The binder covers a largely helical surface of a staphylococcal protein from Mammaliicoccus. Acidic and hydrophobic side chains are interspersed along this surface, which extends into a loop bearing aromatic residues.

Target sequence: MFNVVSNQLKQLILVSYYESLDTCAKQLDVKIKAMEEYILYLEQKRQNLFELIEKYTLELDNKYMDKIEDFKITYAKKLEDHDLVWLQKQINMLESDSAKIEETIKRTLDQIAHAVAERSMLTQMNSLL

Starting sequence of the 70-residue minibinder: SQVAEDLRQIERLLRQFEADPTITPREARVVRKARRAFNKLPDDEEEAAKPAEIIAERLQKLQARRAAAQ

Modelled complex:
Amino acid sequence: MFNVVSNQLKQLILVSYYESLDTCAKQLDVKIKAMEEYILYLEQKRQNLFELIEKYTLELDNKYMDKIEDFKITYAKKLEDHDLVWLQKQINMLESDSAKIEETIKRTLDQIAHAVAERSMLTQMNSLL
Amino acid sequence: SQVAEDLRQIERLLRQFEADPTITPREARVVRKARRAFNKLPDDEEEAAKPAEIIAERLQKLQARRAAAQ
């Protein structure tokens, strides 16, 4: 009687431990998938910013060339105007946003690497039992 | 002189872009306008200094953006 009850308790503890490891691994799988989807979203957002930066930069280039072509540029004449300053400001802001996205991607990839390593450890632990 | 260096750089970059078959229509528009602006530069170095600097700077930045996009 006593040995049978003790063995049943040991089996219940082992099953509960296996279920806990499996639950943890599944939670990591969900987290990893969510982070991968977030990176895909950030990559699309970065591509959109790149396209806007190219558009505004080429428009800025065109406006500089138009001013030089249409007018004799001298030392006494200011080249500054509202449109040039505005375009440069937009470009600077978009480049800053792009840099922040890049940093976030790097952090998220590092988090994925750590989660994958933890997931592998759980698999290895489970196989030993 | 700096103006002479800028003028040589402008001509070099214009020839490079004009011969490049991969240049996009929007980039080509910038290059065409830059060629026109370059051709209209005054002969006097003091009058040409600032516009030459600007044309050279914008063409150099275009080259850098294209290199980064590879």

Structures and outcomes alike are computed rather than measured, each effect coming from a comparison of predicted interfaces. Every variant is built on and judged against the current lead, initially the starting design, which has no reliable placement on the target. Residues belong to the binder unless labelled as the target's.

## Variant 1

A49->L + P51->L + I55->Y enlarges three helix 3 residues whose contacts are undefined. Following these edits, the complex shows impaired predicted binding, and they are dropped. The placement remains uncertain, so contacts cannot explain the loss.

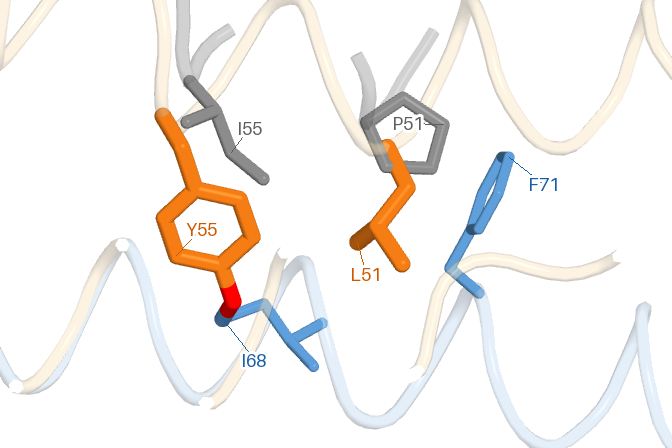
P51->L and I55->Y are shown near target I68 and F71, with the old binder laid onto the new pose, old side chains gray, new ones orange and target residues blue. These views use one predicted model apiece and draw its polar contacts as dashes; the description keeps to bonds found in a majority of the models.

## Variant 2

A52->L enlarges another helix 3 residue with no assignable partner. In this binder, the edit reduces predicted binding. No dependable pose emerges to suggest why, and the starting design remains the current lead.

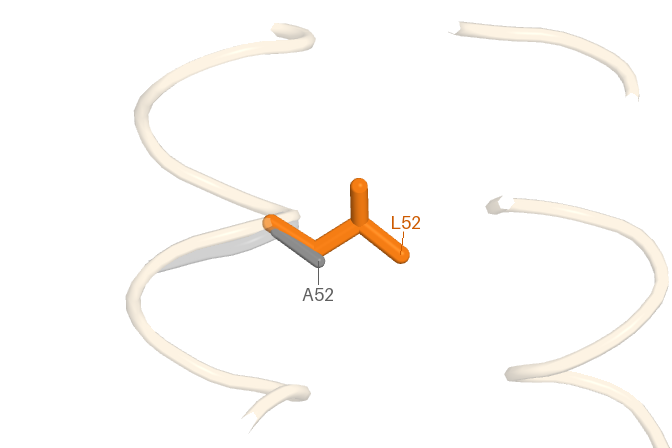
A52->L is shown with the old binder laid onto the new pose and no target residue close enough to draw.

## Variant 3

A69->R places a positive charge in the C-terminal loop, where the alanine has no defined contacts. With this edit, the binder is predicted to bind more tightly, and the variant becomes the current lead. R69 grazes target E54, suggesting that charge attraction helps position the tail.

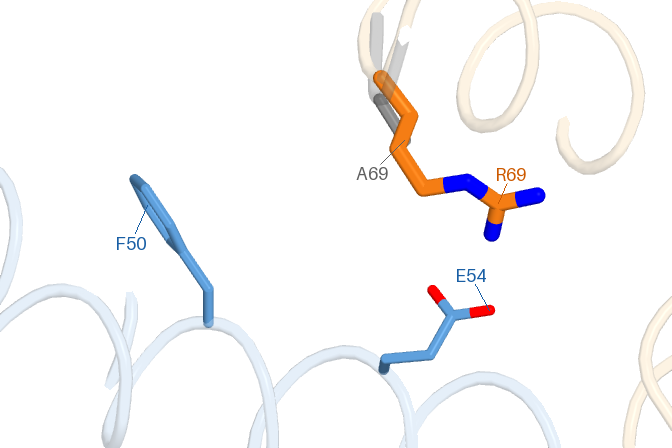
A69->R is shown with target F50 and E54.

## Variant 4

R69->E reverses the charge that lies beside target E54. Engineered into the current lead, the edit loosens modelled binding, so R69 stays. The binder can no longer be placed reliably, plausibly because the two carboxylates repel.

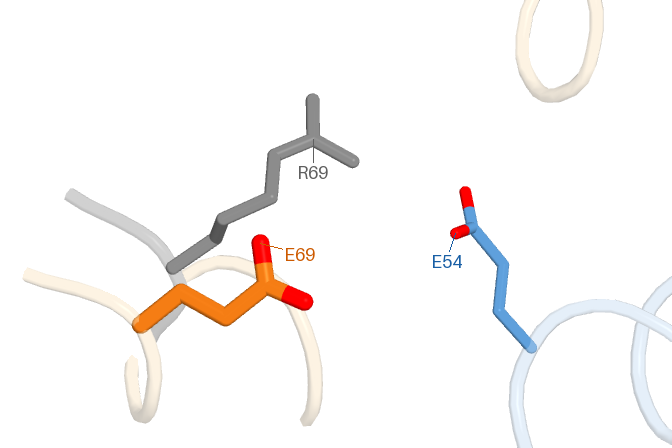
R69->E is shown with target E54.

## Variant 5

P42->L replaces a loop proline that makes no consistent target contact. Following the edit, the complex shows severely impaired predicted binding, and P42 is retained. The pose becomes uncertain. Contacts do not explain this, though proline may shape the turn between helices 2 and 3.

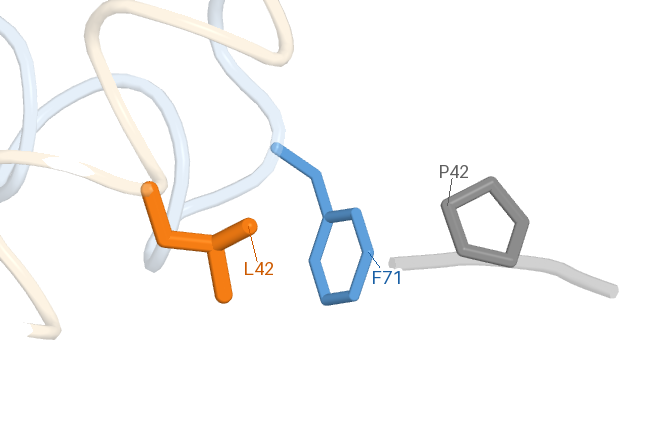
P42->L is shown near target F71, with the variant laid onto the earlier pose.

## Variant 6

R65->L replaces a helix 3 arginine that rests against target T57 and forms a salt bridge with target D61. The edit boosts predicted binding and is carried forward. L65 lies against target F50, E54 and T57, where nonpolar packing probably outweighs the lost ion pair.

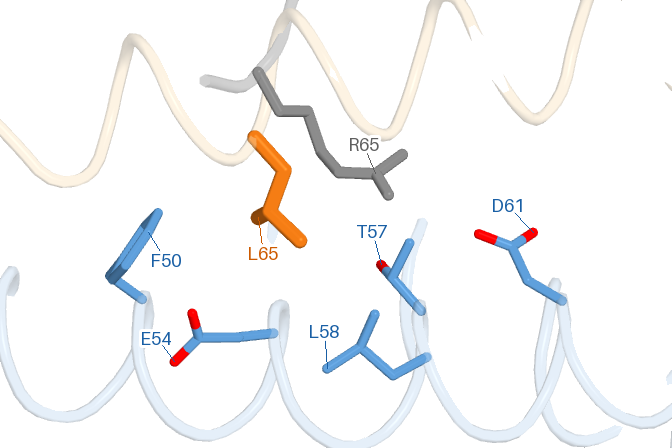
R65->L is shown with target F50, E54, T57, L58 and D61.

## Variant 7

K50->I changes a helix 3 lysine that skims target loop residues I73, T74 and Y75. With this edit, the binder appears to bind more tightly in the prediction, and I50 joins the current lead. It settles against target Y75, whose aromatic ring likely suits a hydrophobic neighbour better than a flexible, charged one.

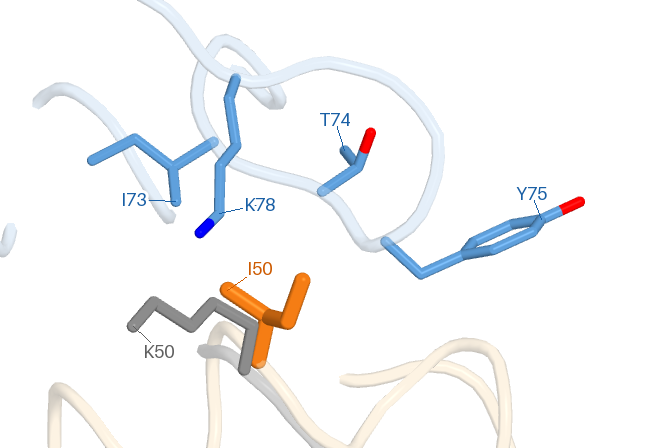
K50->I is shown with target I73, T74, Y75 and K78.

## Variant 8

K40->V removes a helix 2 lysine that is salt-bridged to target E69. Engineered into the current lead, the edit roughly preserves modelled binding and is not adopted. V40 meets target F71, while A37 gains contact with target M65, so new packing may offset the missing bridge.

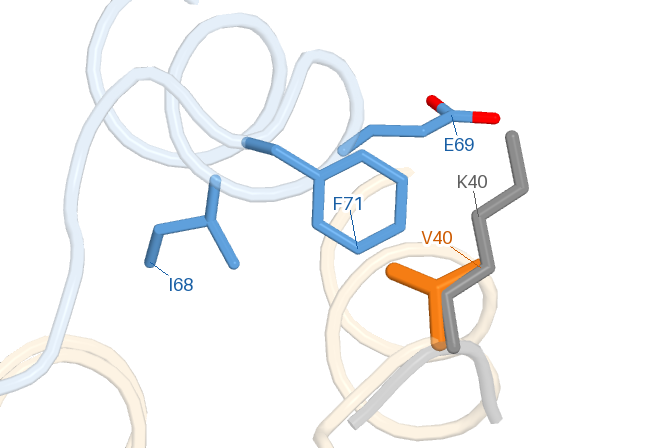
K40->V is shown with target I68, E69 and F71.

## Variant 9

R69->A removes the tail arginine, which by now leans on target F50 and forms a salt bridge with target E54. Following this reversion, the complex shows greatly impaired predicted binding, and R69 stays. No reliable pose remains, supporting the idea that the arginine anchors this end.

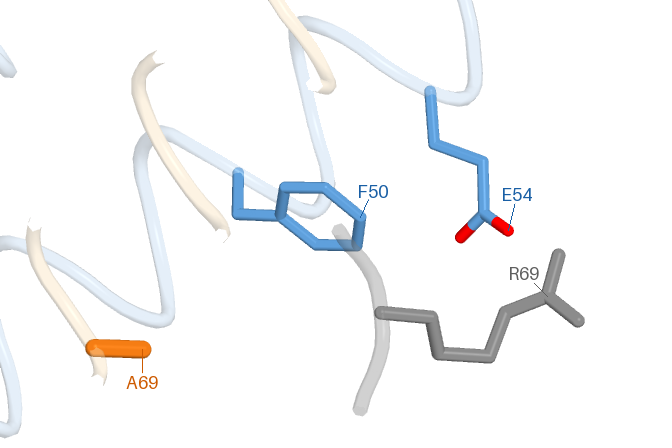
R69->A is shown near target F50 and E54, with the variant laid onto the earlier pose.

## Variant 10

E27->R + E46->Q + P51->A spans helices 2 and 3. E27 contacts target L58 near the like-charged target E54, E46 brushes target Y75, and P51 sits against target I68 and T74. Together, the edits sharply reduce predicted binding and are discarded. The pose is unresolved, although R27 might be expected to relieve repulsion, and no single edit can be blamed.

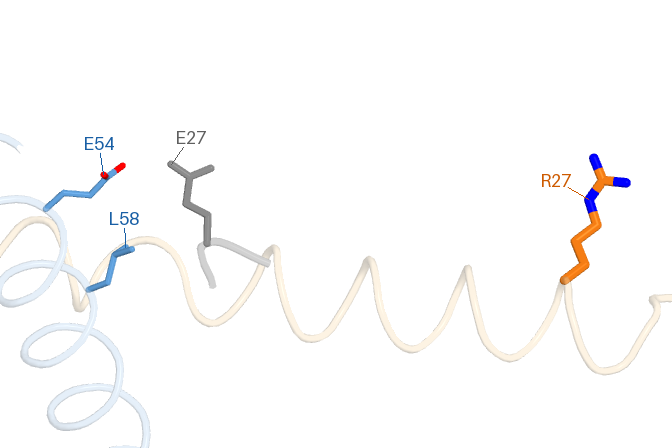
E27->R is shown near target E54 and L58, with the variant laid onto the earlier pose.

## Variant 11

K40->G + E47->K + I50->D alters the helix 2 bridge to target E69 and two helix 3 contacts with target Y75, a faint one from E47 and a closer one from I50. With these edits, the binder is predicted to bind far less tightly, and the current lead stands. Its placement is lost in the variant. Aspartate may suit the aromatic surface poorly and glycine may weaken the helix, but neither effect is isolated.

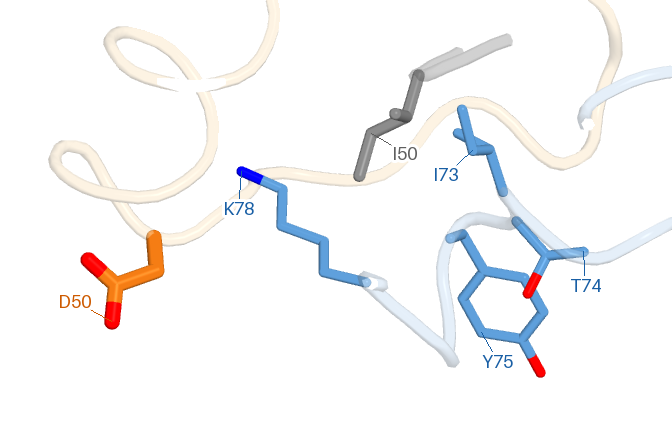
I50->D is shown near target I73, T74, Y75 and K78, with the variant laid onto the earlier pose.

## Variant 12

R26->Q + K40->H + A68->S affects helices 2 and 3. R26 lightly touches target K55 and L58, K40 pairs with target E69, and A68 grazes target F50. Engineered into the current lead, the set loosens modelled binding and is dropped. H40 makes a hydrogen bond to target E69 in place of the salt bridge, K33 trades packing for a hydrogen bond with target N62, and I50 gains contact with target A76. Losing positive charge near an acidic surface may contribute, though the edits cannot be separated.

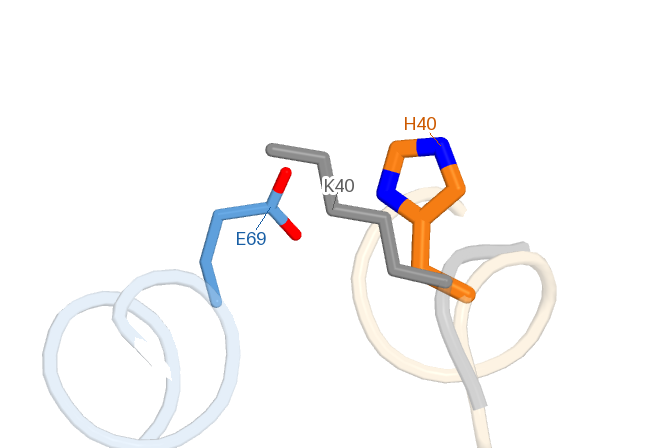
K40->H is shown with target E69.

## Variant 13

A34->F + R36->K + I55->V changes three interface residues. On helix 2, A34 contacts target M65 and R36 forms a salt bridge with target E69, while I55 on helix 3 fits against target M65 and I68. Following these edits, the complex shows strongly impaired predicted binding, and none is kept. The pose is indeterminate, leaving crowding by phenylalanine, a weakened bridge and lost packing all possible.

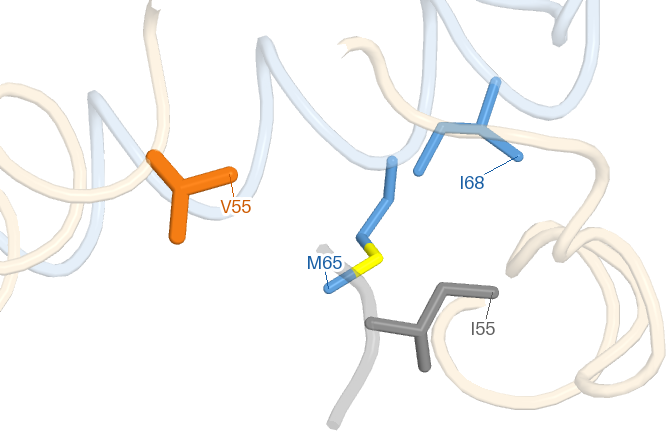
I55->V is shown near target M65 and I68, with the variant laid onto the earlier pose.

## Variant 14

R29->Q neutralizes a helix 2 residue in marginal contact with target N62. In this binder, the edit does not appreciably alter predicted binding and is set aside. Q29 sits more closely against target N62, apparently without net benefit.

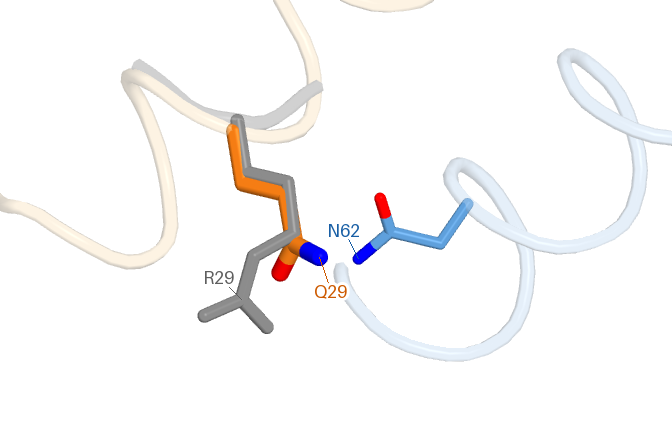
R29->Q is shown with target N62.

## Variant 15

A4->K adds a charge on helix 1, at a position with no persistent target contact. With this edit, the binder is predicted to bind about as tightly, and A4 stays. The lysine also finds no steady partner, which probably accounts for the tolerance.

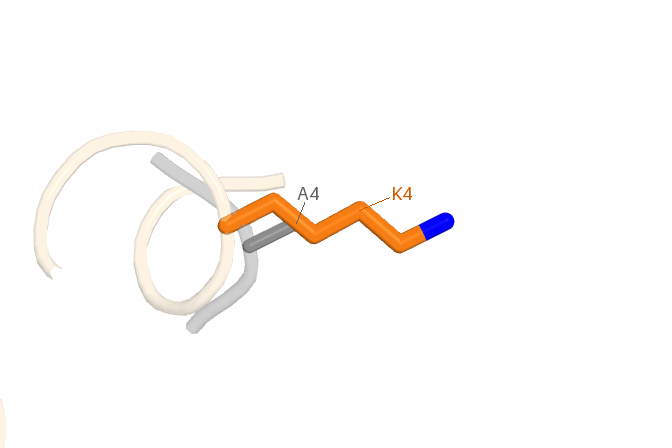
A4->K is shown with no target residue close enough to draw.

## Variant 16

I55->V, now alone, shortens the helix 3 side chain lying against target M65 and I68. Engineered into the current lead, it greatly loosens modelled binding, so I55 is retained. Removing one carbon leaves no trustworthy pose, suggesting a closely fitted hydrophobic contact. This edit could account for variant 13, although that does not clear the other two.

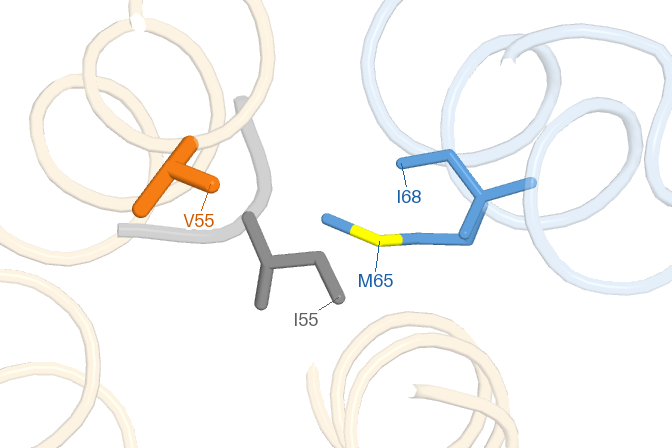
I55->V is shown beside target M65 and I68, with the variant laid onto the earlier pose.

## Variant 17

R29->Q + L62->M + Q70->R combines peripheral edits. R29 grazes target N62, L62 on helix 3 brushes target L58, and terminal Q70 has no regular partner. The combination boosts predicted binding and becomes the current lead.

Q29 still only grazes target N62, M62 lightly touches target L58 and D61, and R70 approaches the like-charged target R46. The benefit may be indirect, since K33 gains a hydrogen bond to target N62, and K61 gains packing with target T57 and a salt bridge to target E95. No single edit can be credited.

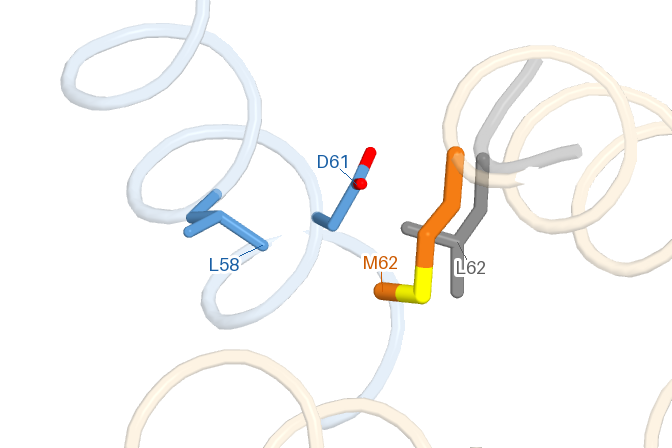
L62->M is shown with target L58 and D61.

## Variant 18

L65->R restores arginine where leucine now contacts target F50, I53, E54 and T57. Following the reversion, the complex shows impaired predicted binding, and L65 stays. R65 recovers its bridge to target D61, but of the leucine's partners it keeps only target T57. The contacts recently gained by K33 and K61 also vanish, while Q29 engages target N62. As in variant 6, this patch seems to prefer hydrophobic coverage.

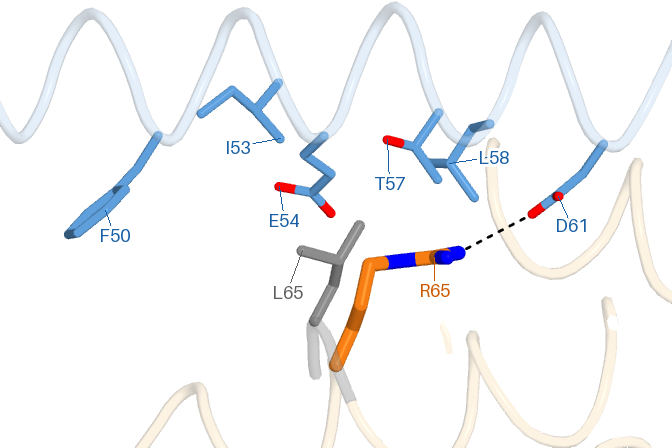
L65->R is shown with target F50, I53, E54, T57, L58 and D61.

## Variant 19

P51->A replaces the helix 3 proline resting on target I68. In this binder, the edit leaves predicted binding essentially unaltered and is not adopted. A51 keeps that contact, so either small residue seems to fit. Elsewhere, P42 meets target F71 and E53 pairs with target K77, while K40 loses its packing against target E69.

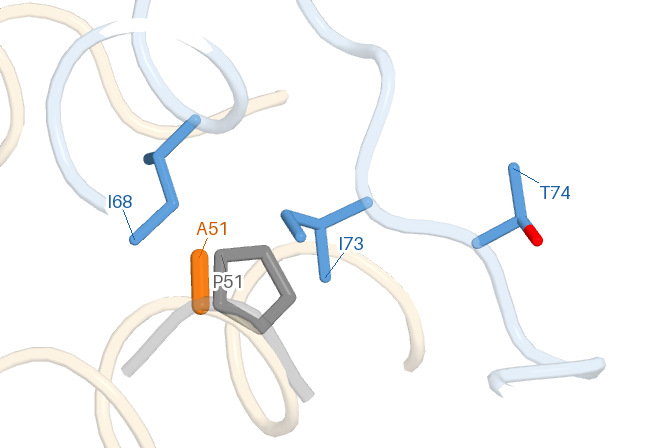
P51->A is shown with target I68, I73 and T74.

## The resulting design

The best design is variant 17, which carries R29->Q + K50->I + L62->M + R65->L + A69->R + Q70->R. Its predicted binding is far better than that of the start, and its interface is modelled with confidence.

Final sequence: SQVAEDLRQIERLLRQFEADPTITPREAQVVRKARRAFNKLPDDEEEAAIPAEIIAERLQKMQALRAARR

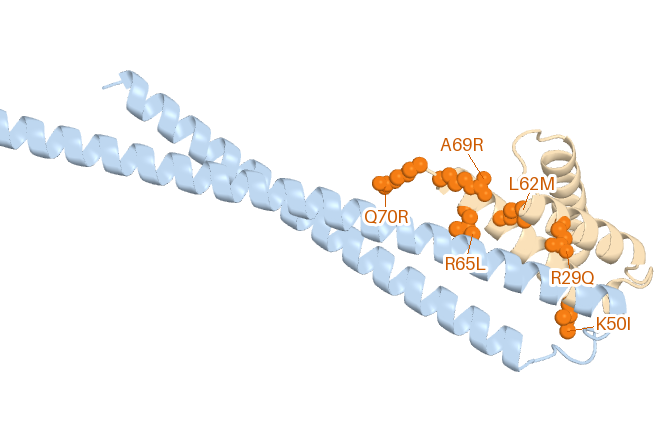
The whole final complex is shown with the target pale blue, the binder pale orange and side chains that differ from the start as orange spheres.

## What the target wants from a binder

The predictions favor hydrophobic contacts along helix 3: isoleucine at position 55 against target M65 and I68, isoleucine at 50 against target Y75, and leucine at 65 over target F50 and I53. I54 adds packing with target Y64, I68 and I73, though it is not tested.

Around these contacts, they favor basic side chains facing the target's acids. The best supported is R69, which pairs with target E54 while resting on target F50. Further modelled salt bridges join K33 to target D66, R36 and K40 to target E69, R58 to target D61, and K61 to target E95. Not every bridge is needed, as valine serves about equally at position 40 and leucine outperforms arginine at 65.

The predictions argue against shortening I55 to valine, placing alanine or glutamate at 69, returning arginine to 65, or exchanging the loop residue P42 for leucine. They tolerate lysine at 4, glutamine at 29 and alanine at 51, with little change in expected binding.